The target is protein H of the glycine cleavage system, from the TACK group of archaea.

Target sequence: MRDINIDGYVIPKNLLYSENHVWAKARGDVLVLGVTDFLQKMLGTIISVNFPGNDSPIRRGNPLVWLESLKAVVAILSPINCELMEVNERLREKPCIVNIEPYDEGWIAIVKALNQNDLKVFKSAEEYARAILALSRYEQYQVS

Starting binder, a 63-residue minibinder: MKNKKKISLEDFLEALKKTSKEDLKKKQAELNEYYIEVDGKPITVTDFIIIHGKEILKLAEKQ

In silico complex, binder last:
Amino acid sequence: MRDINIDGYVIPKNLLYSENHVWAKARGDVLVLGVTDFLQKMLGTIISVNFPGNDSPIRRGNPLVWLESLKAVVAILSPINCELMEVNERLREKPCIVNIEPYDEGWIAIVKALNQNDLKVFKSAEEYARAILALSRYEQYQVS
Amino acid sequence: MKNKKKISLEDFLEALKKTSKEDLKKKQAELNEYYIEVDGKPITVTDFIIIHGKEILKLAEKQ
Repeated sequence: MRDINIDGYVIPKNLLYSENHVWAKARGDVLVLGVTDFLQKMLGTIISVNFPGNDSPIRRGNPLVWLESLKAVVAILSPINCELMEVNERLREKPCIVNIEPYDEGWIAIVKALNQNDLKVFKSAEEYARAILALSRYEQYQVS
Repeated sequence: MKNKKKISLEDFLEALKKTSKEDLKKKQAELNEYYIEVDGKPITVTDFIIIHGKEILKLAEKQ
């Protein structure tokens, strides 16, 4: 099976995951980063994507991007110390791509890991699925 | 909640009432270092903000 499905949230098995809902596709020390299906569904329709004009390198835990939806404004935090190589400029004009194709055209940034050993901080799809199952149960307990 | 510090829900909500929307944006890296317990179950502050987004924004905007 190519994907895990937990409560309707899709988790591709060929990606790496952070606890802050960032997926990564690695080719050596270069990573494509984006947000998971879980995060984009929890945020709802993304209406704005704001990239910081910050200096590179970016420290682990510091913002790569801010996503604004009707429900929330969330910083997407870098899972590793990295150099920012490229941002998805299409998201400035068409932020809803993040909702429609979070794992493909909705990618956020391309970064270079400052230390390839830092890739060990990422979780497998199976580990991430267990983490978001707990959150999905919490969200379901919150009566609207 | 490995390596994260606990904050009570009450303390978090009181701090939020004193925080503008702009300051909340700037503090999300710091807030990611904390978790809250709700009914004995831990949730990171980051995930709490994601799930309860509208209510949290309303409290911050009243600044």

The site spans the target's strands and connecting loop from W66 to L77, helical residues L39, M42 and L135 to Q142, and a patch from E19 to H21. Every structure and outcome here comes from computation, not measurement. Each step mutates the parent, the best design so far.

## Step 1: Two helices

What does K25R/I51M/H52I do to the starting binder?

Prediction: Binding weakens greatly, so the parent stays. In the parent, K25 meets target W66 and V73, I51 rests on target Y138 and E139, and H52 hydrogen-bonds to Y138. Isoleucine cannot make that bond, but the variant has no reliable pose, and no single mutation can be blamed.

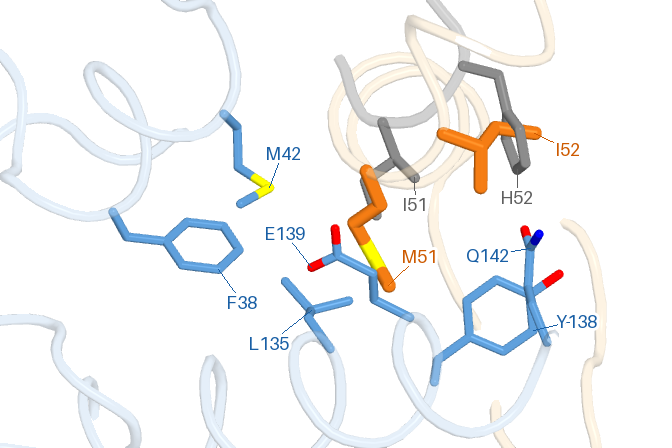
I51M and H52I near target L135, Y138, E139 and Q142, with old side chains gray, new ones orange and target residues blue. Throughout, dashed lines are the polar contacts of just the one model drawn; the text follows the consensus of the predictions, so the two can differ.

## Step 2: The first strand

How does V38L fare?

Prediction: The binder is far less likely to bind, and the mutation is dropped. Leucine keeps valine's contact with target Y138 and adds Y141, but binder H52 loses its hydrogen bond and packing with Y138. The extra carbon may disturb the fit around that ring.

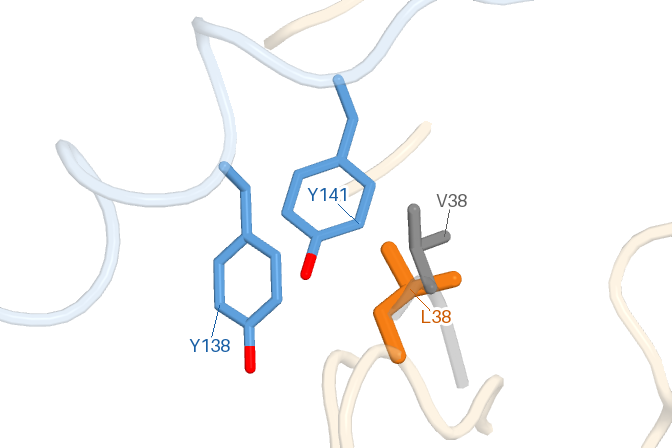
V38L with target Y138 and Y141.

## Step 3: Helix 2

What follows from K25L?

Prediction: Affinity rises, and this becomes the parent. Leucine gives up lysine's backbone hydrogen bond to target W66 but packs against W66, V73 and V74. This nonpolar patch probably suits an uncharged, oily side chain.

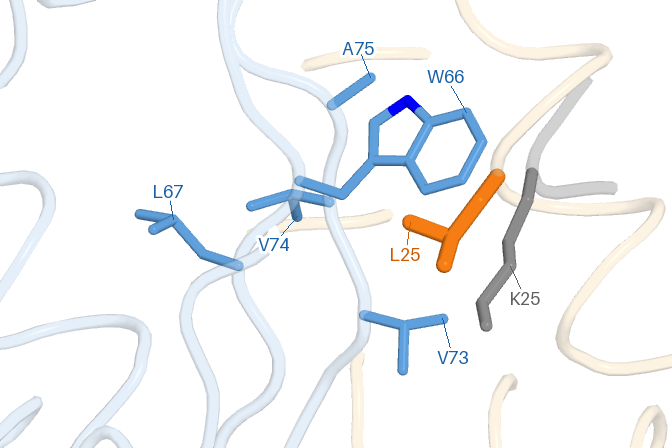
K25L with target W66, V73 and V74.

## Step 4: The second strand

What happens with I43Y?

Prediction: The complex is strongly destabilized, and isoleucine stays. Binder I43 lies against target Y138, whereas the tyrosine variant cannot be placed with confidence. A bulky ring may not fit there.

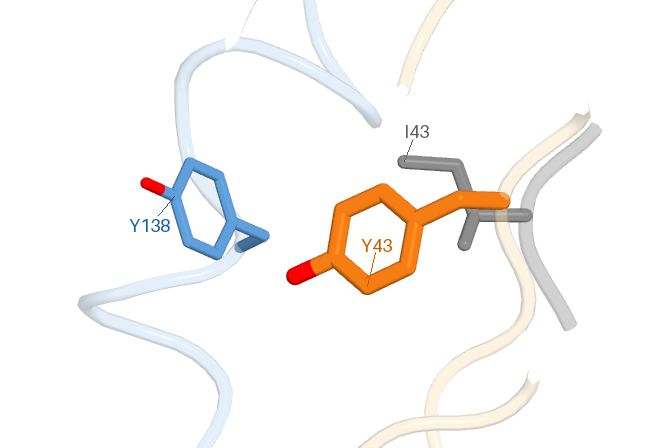
I43Y with target Y138.

## Step 5: Helix 3

How does L57I compare?

Prediction: Binding weakens, so the parent stands. Leucine reaches target V73, but isoleucine makes no lasting contact, and binder K21 and L25 each lose a packing contact. Branching nearer the backbone may shorten its reach.

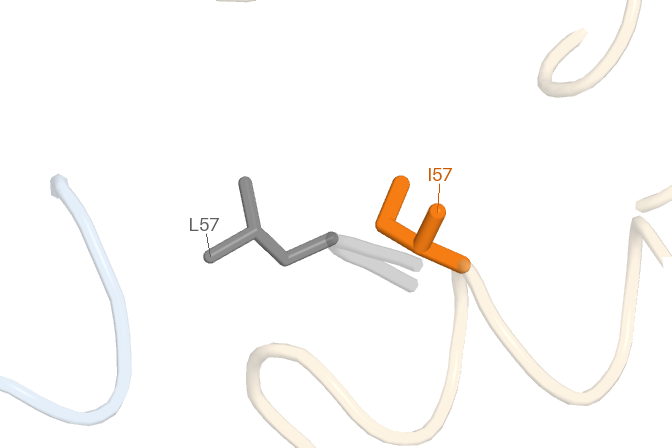
L57I, with the old binder laid onto the new pose and no target residue near enough to draw.

## Step 6: A charge in helix 2

What does K26E do?

Prediction: It strengthens binding and is carried forward. Both lysine and glutamate lie against target W66, so the contacts do not explain the gain.

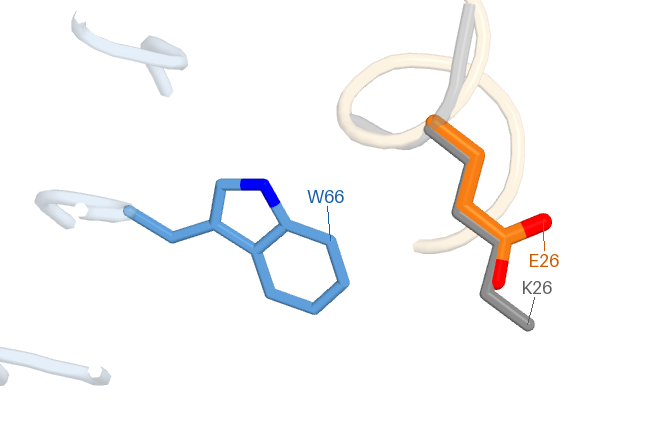
K26E with target W66.

## Step 7: Positions 26, 53 and 54

What comes of E26R/G53D/K54I?

Prediction: Affinity falls sharply, and all three are discarded. Binder R26 leaves target W66, position 54 loses its backbone hydrogen bond with target K71, and D53 only grazes K71. Binder K21 also loses its salt bridge to target E68. Isoleucine has the same backbone groups as lysine, so the chain has probably shifted, though the responsible mutation is unknown.

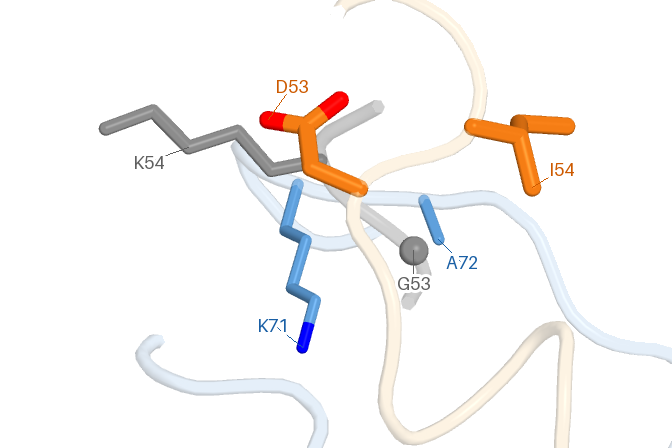
G53D and K54I with target K71 and A72.

## Step 8: Helix 3 and two loops

How does D39E/L57K/A60L fare?

Prediction: The complex is stabilized, and all three enter the parent. Binder K57 trades leucine's contact with target V73 for a salt bridge to E68, a hydrogen bond to the S69 backbone, and packing on K71 and A72. Binder E39 and L60 only brush the target. The lysine is a plausible contributor, but it is not tested alone.

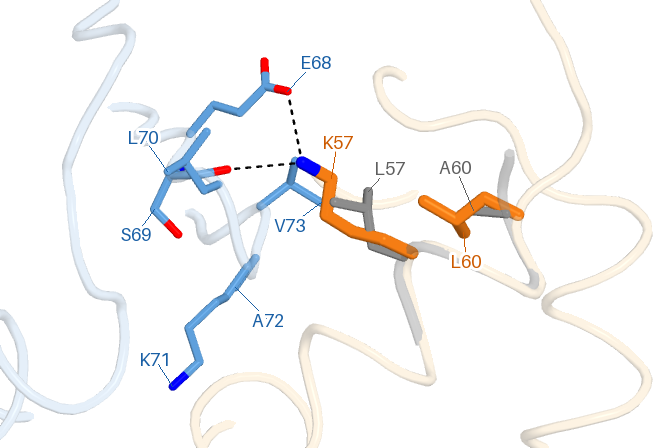
L57K and A60L with target E68, S69, K71, A72 and V73.

## Step 9: An amide in helix 2

What is the effect of Q28N?

Prediction: Binding is much weaker, so glutamine stays. Binder Q28 hydrogen-bonds to the backbone of target V73 and A75 and packs on V74 and A75. Asparagine keeps only the A75 packing. One carbon shorter, its amide apparently cannot reach the strand's backbone.

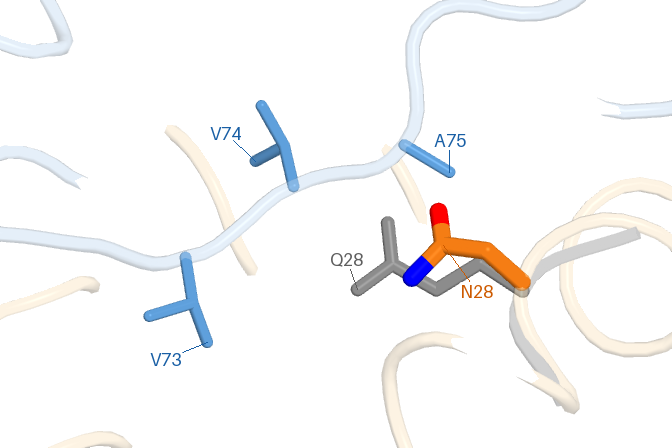
Q28N with target V73, V74 and A75.

## Step 10: Positions 43, 54 and 57

What does I43V/K54R/K57E bring?

Prediction: Affinity falls, and the parent is kept. Binder V43 still meets target Y138, but R54 loses the backbone bond with target K71 and sits near its positive charge. Binder E57 forfeits the links to target E68 and S69. Unfavorable charge pairing may contribute at either position.

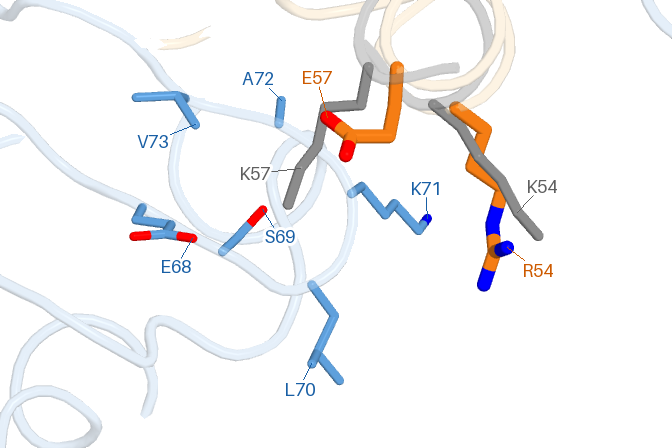
K54R and K57E with target E68, S69, K71 and A72.

## Step 11: The middle of helix 3

What happens with I51R?

Prediction: The variant is far less likely to bind and is set aside. Isoleucine packs against target L135, Y138 and E139. Arginine instead contacts target M42 and the L135 backbone, while binder V38 and H52 lose interactions with Y138. A long, charged side chain seems to disrupt this cluster.

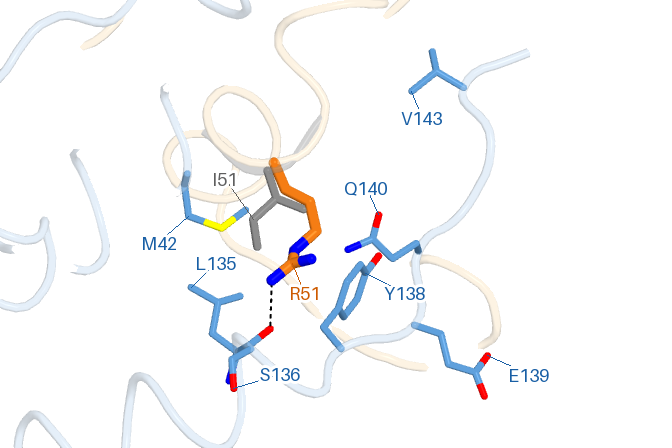
I51R with target M42, L135, Y138 and E139.

## Step 12: The N-terminal loop

What does I7M do?

Prediction: Affinity is essentially unchanged, and the parent stays. Neither side chain makes lasting contact with the target.

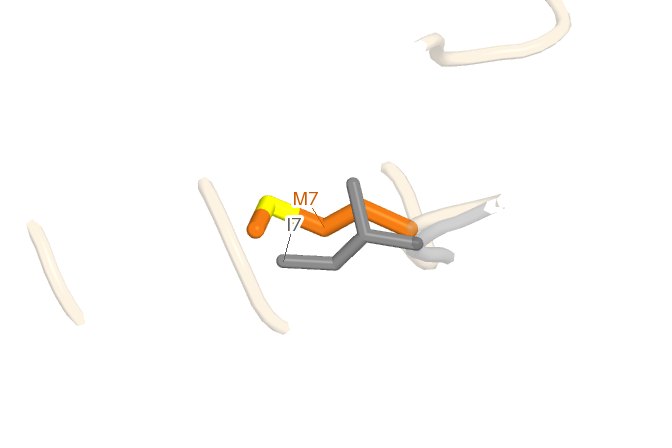
I7M, with no target residue near enough to draw.

## Step 13: Position 57

How does K57R compare?

Prediction: Binding is about the same, so lysine is retained. Arginine preserves the contacts with target E68, S69, K71 and A72, adding some packing on E68. Either long, positive side chain appears to serve.

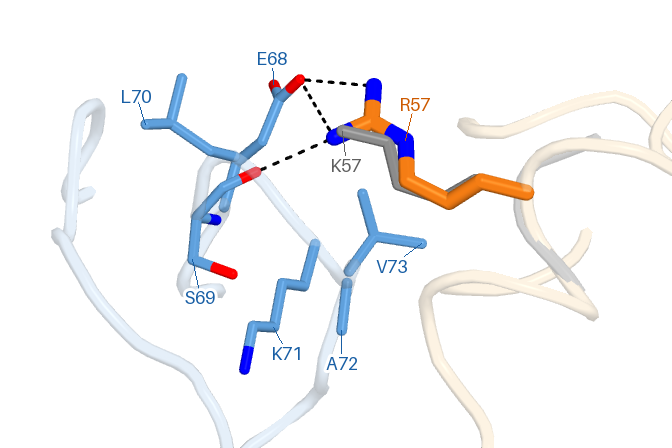
K57R with target E68, S69, K71 and A72.

## Step 14: Positions 22, 46 and 52

What follows from E22K/T46Y/H52F?

Prediction: The complex is greatly destabilized, and the parent stands. Binder K22 stays clear of the target. Where threonine only skims target N20, Y46 packs on N20, V74 and L77 and hydrogen-bonds to the A75 backbone. Binder F52 packs on target Y138 and Q142 but cannot form histidine's hydrogen bond, a possible cause of the loss.

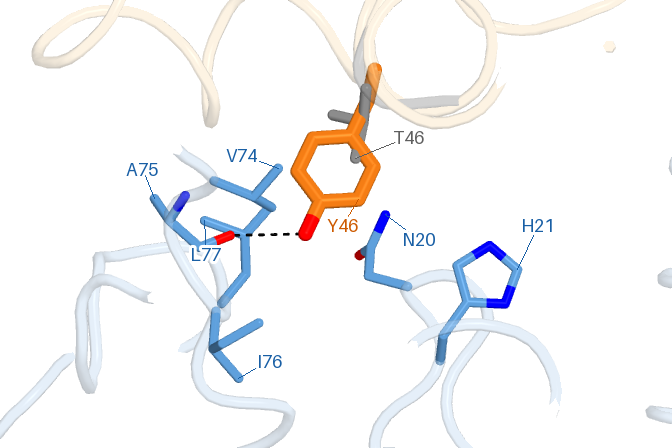
T46Y with target N20, V74, A75 and L77.

## Step 15: Position 50

What is the effect of I50R?

Prediction: Affinity drops steeply, and isoleucine stays. Binder I50 nestles against target L39 and M42, while the arginine variant has no dependable pose. Burying a charge among these nonpolar residues is probably costly.

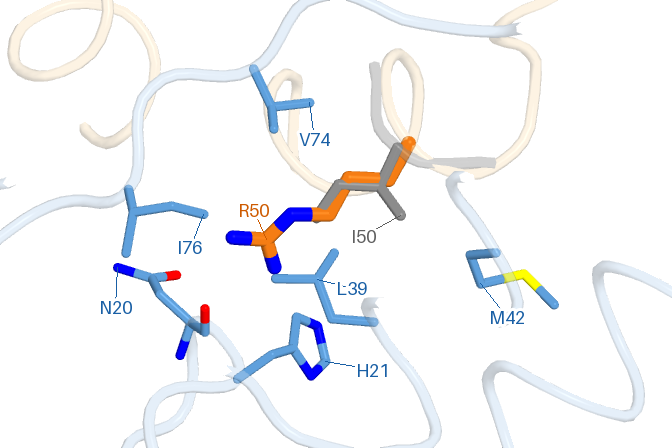
I50R laid onto the earlier design's pose, with target H21, L39, M42 and V74.

## Step 16: Positions 20, 22 and 46

How does S20T/E22K/T46Y fare?

Prediction: Binding holds roughly level, and the parent is kept. Binder T20 makes no lasting contact, K22 meets target W66, and Y46 again reaches target N20, A75 and L77. The added contacts bring no net gain. Since step 14 shares E22K/T46Y, suspicion there falls on H52F, although S20T also differs between them.

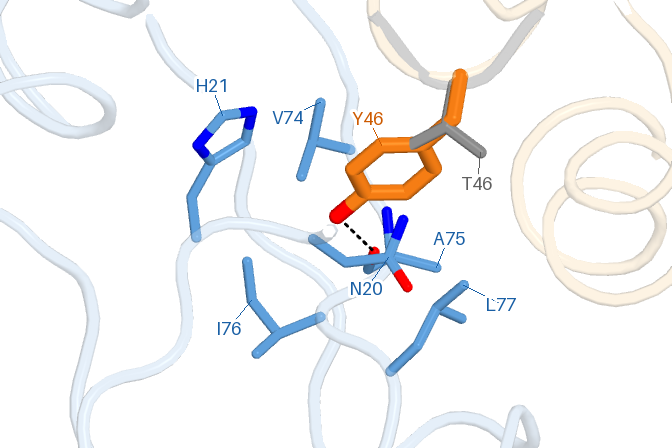
T46Y with target N20, A75 and L77.

## Step 17: Position 21

What does K21H do?

Prediction: Binding weakens greatly, so lysine stays. Binder K21 forms a salt bridge with target E68 and packs on E68 and V73. Histidine, shorter and mostly uncharged, only grazes V73, and binder L25, E26 and I51 lose contacts too. The salt bridge may help seat helix 2.

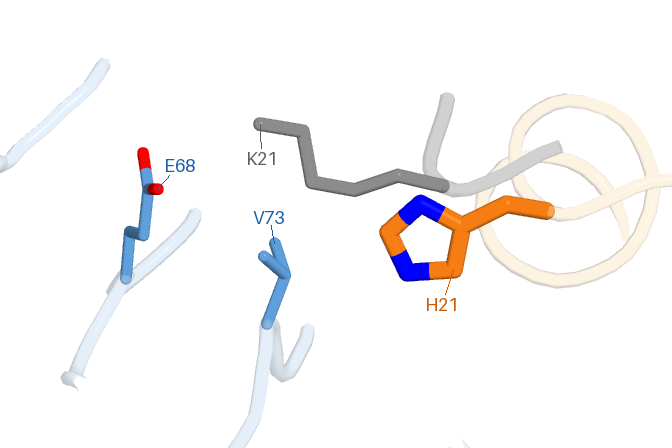
K21H with target E68 and V73.

## What the target wants

The best design comes from step 8 and carries K25L/K26E/D39E/L57K/A60L. It is predicted to bind far more strongly than the start, with a confidently modelled interface.

Final sequence: MKNKKKISLEDFLEALKKTSKEDLLEKQAELNEYYIEVEGKPITVTDFIIIHGKEIKKLLEKQ

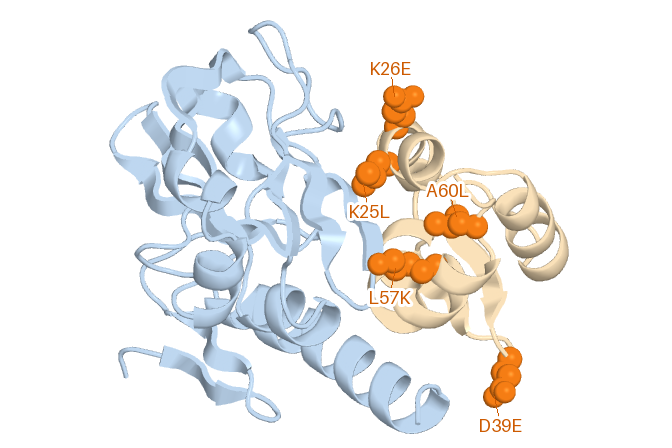
The final complex, with the target pale blue, the binder pale orange and side chains that differ from the start as orange spheres.

Along the target's strands, the predictions favor leucine at binder position 25 against W66, V73 and V74, and glutamine at 28 to reach the backbone. They favor long, positive side chains facing target E68: lysine at 21 and, on less direct evidence, lysine or arginine at 57. Glutamate is preferred to lysine at 26, for unclear reasons.

Against the target's helices, they favor branched, nonpolar side chains: binder I50 on target L39 and M42, and binder V38, I43 and I51 around target Y138. Binder H52's hydrogen bond to Y138 and K54's backbone bond with target K71 look worth keeping, though neither position is mutated alone.

The predictions argue against extra bulk at binder positions 38 and 43, arginine at 50 or 51, and shorter side chains at 21 or 28.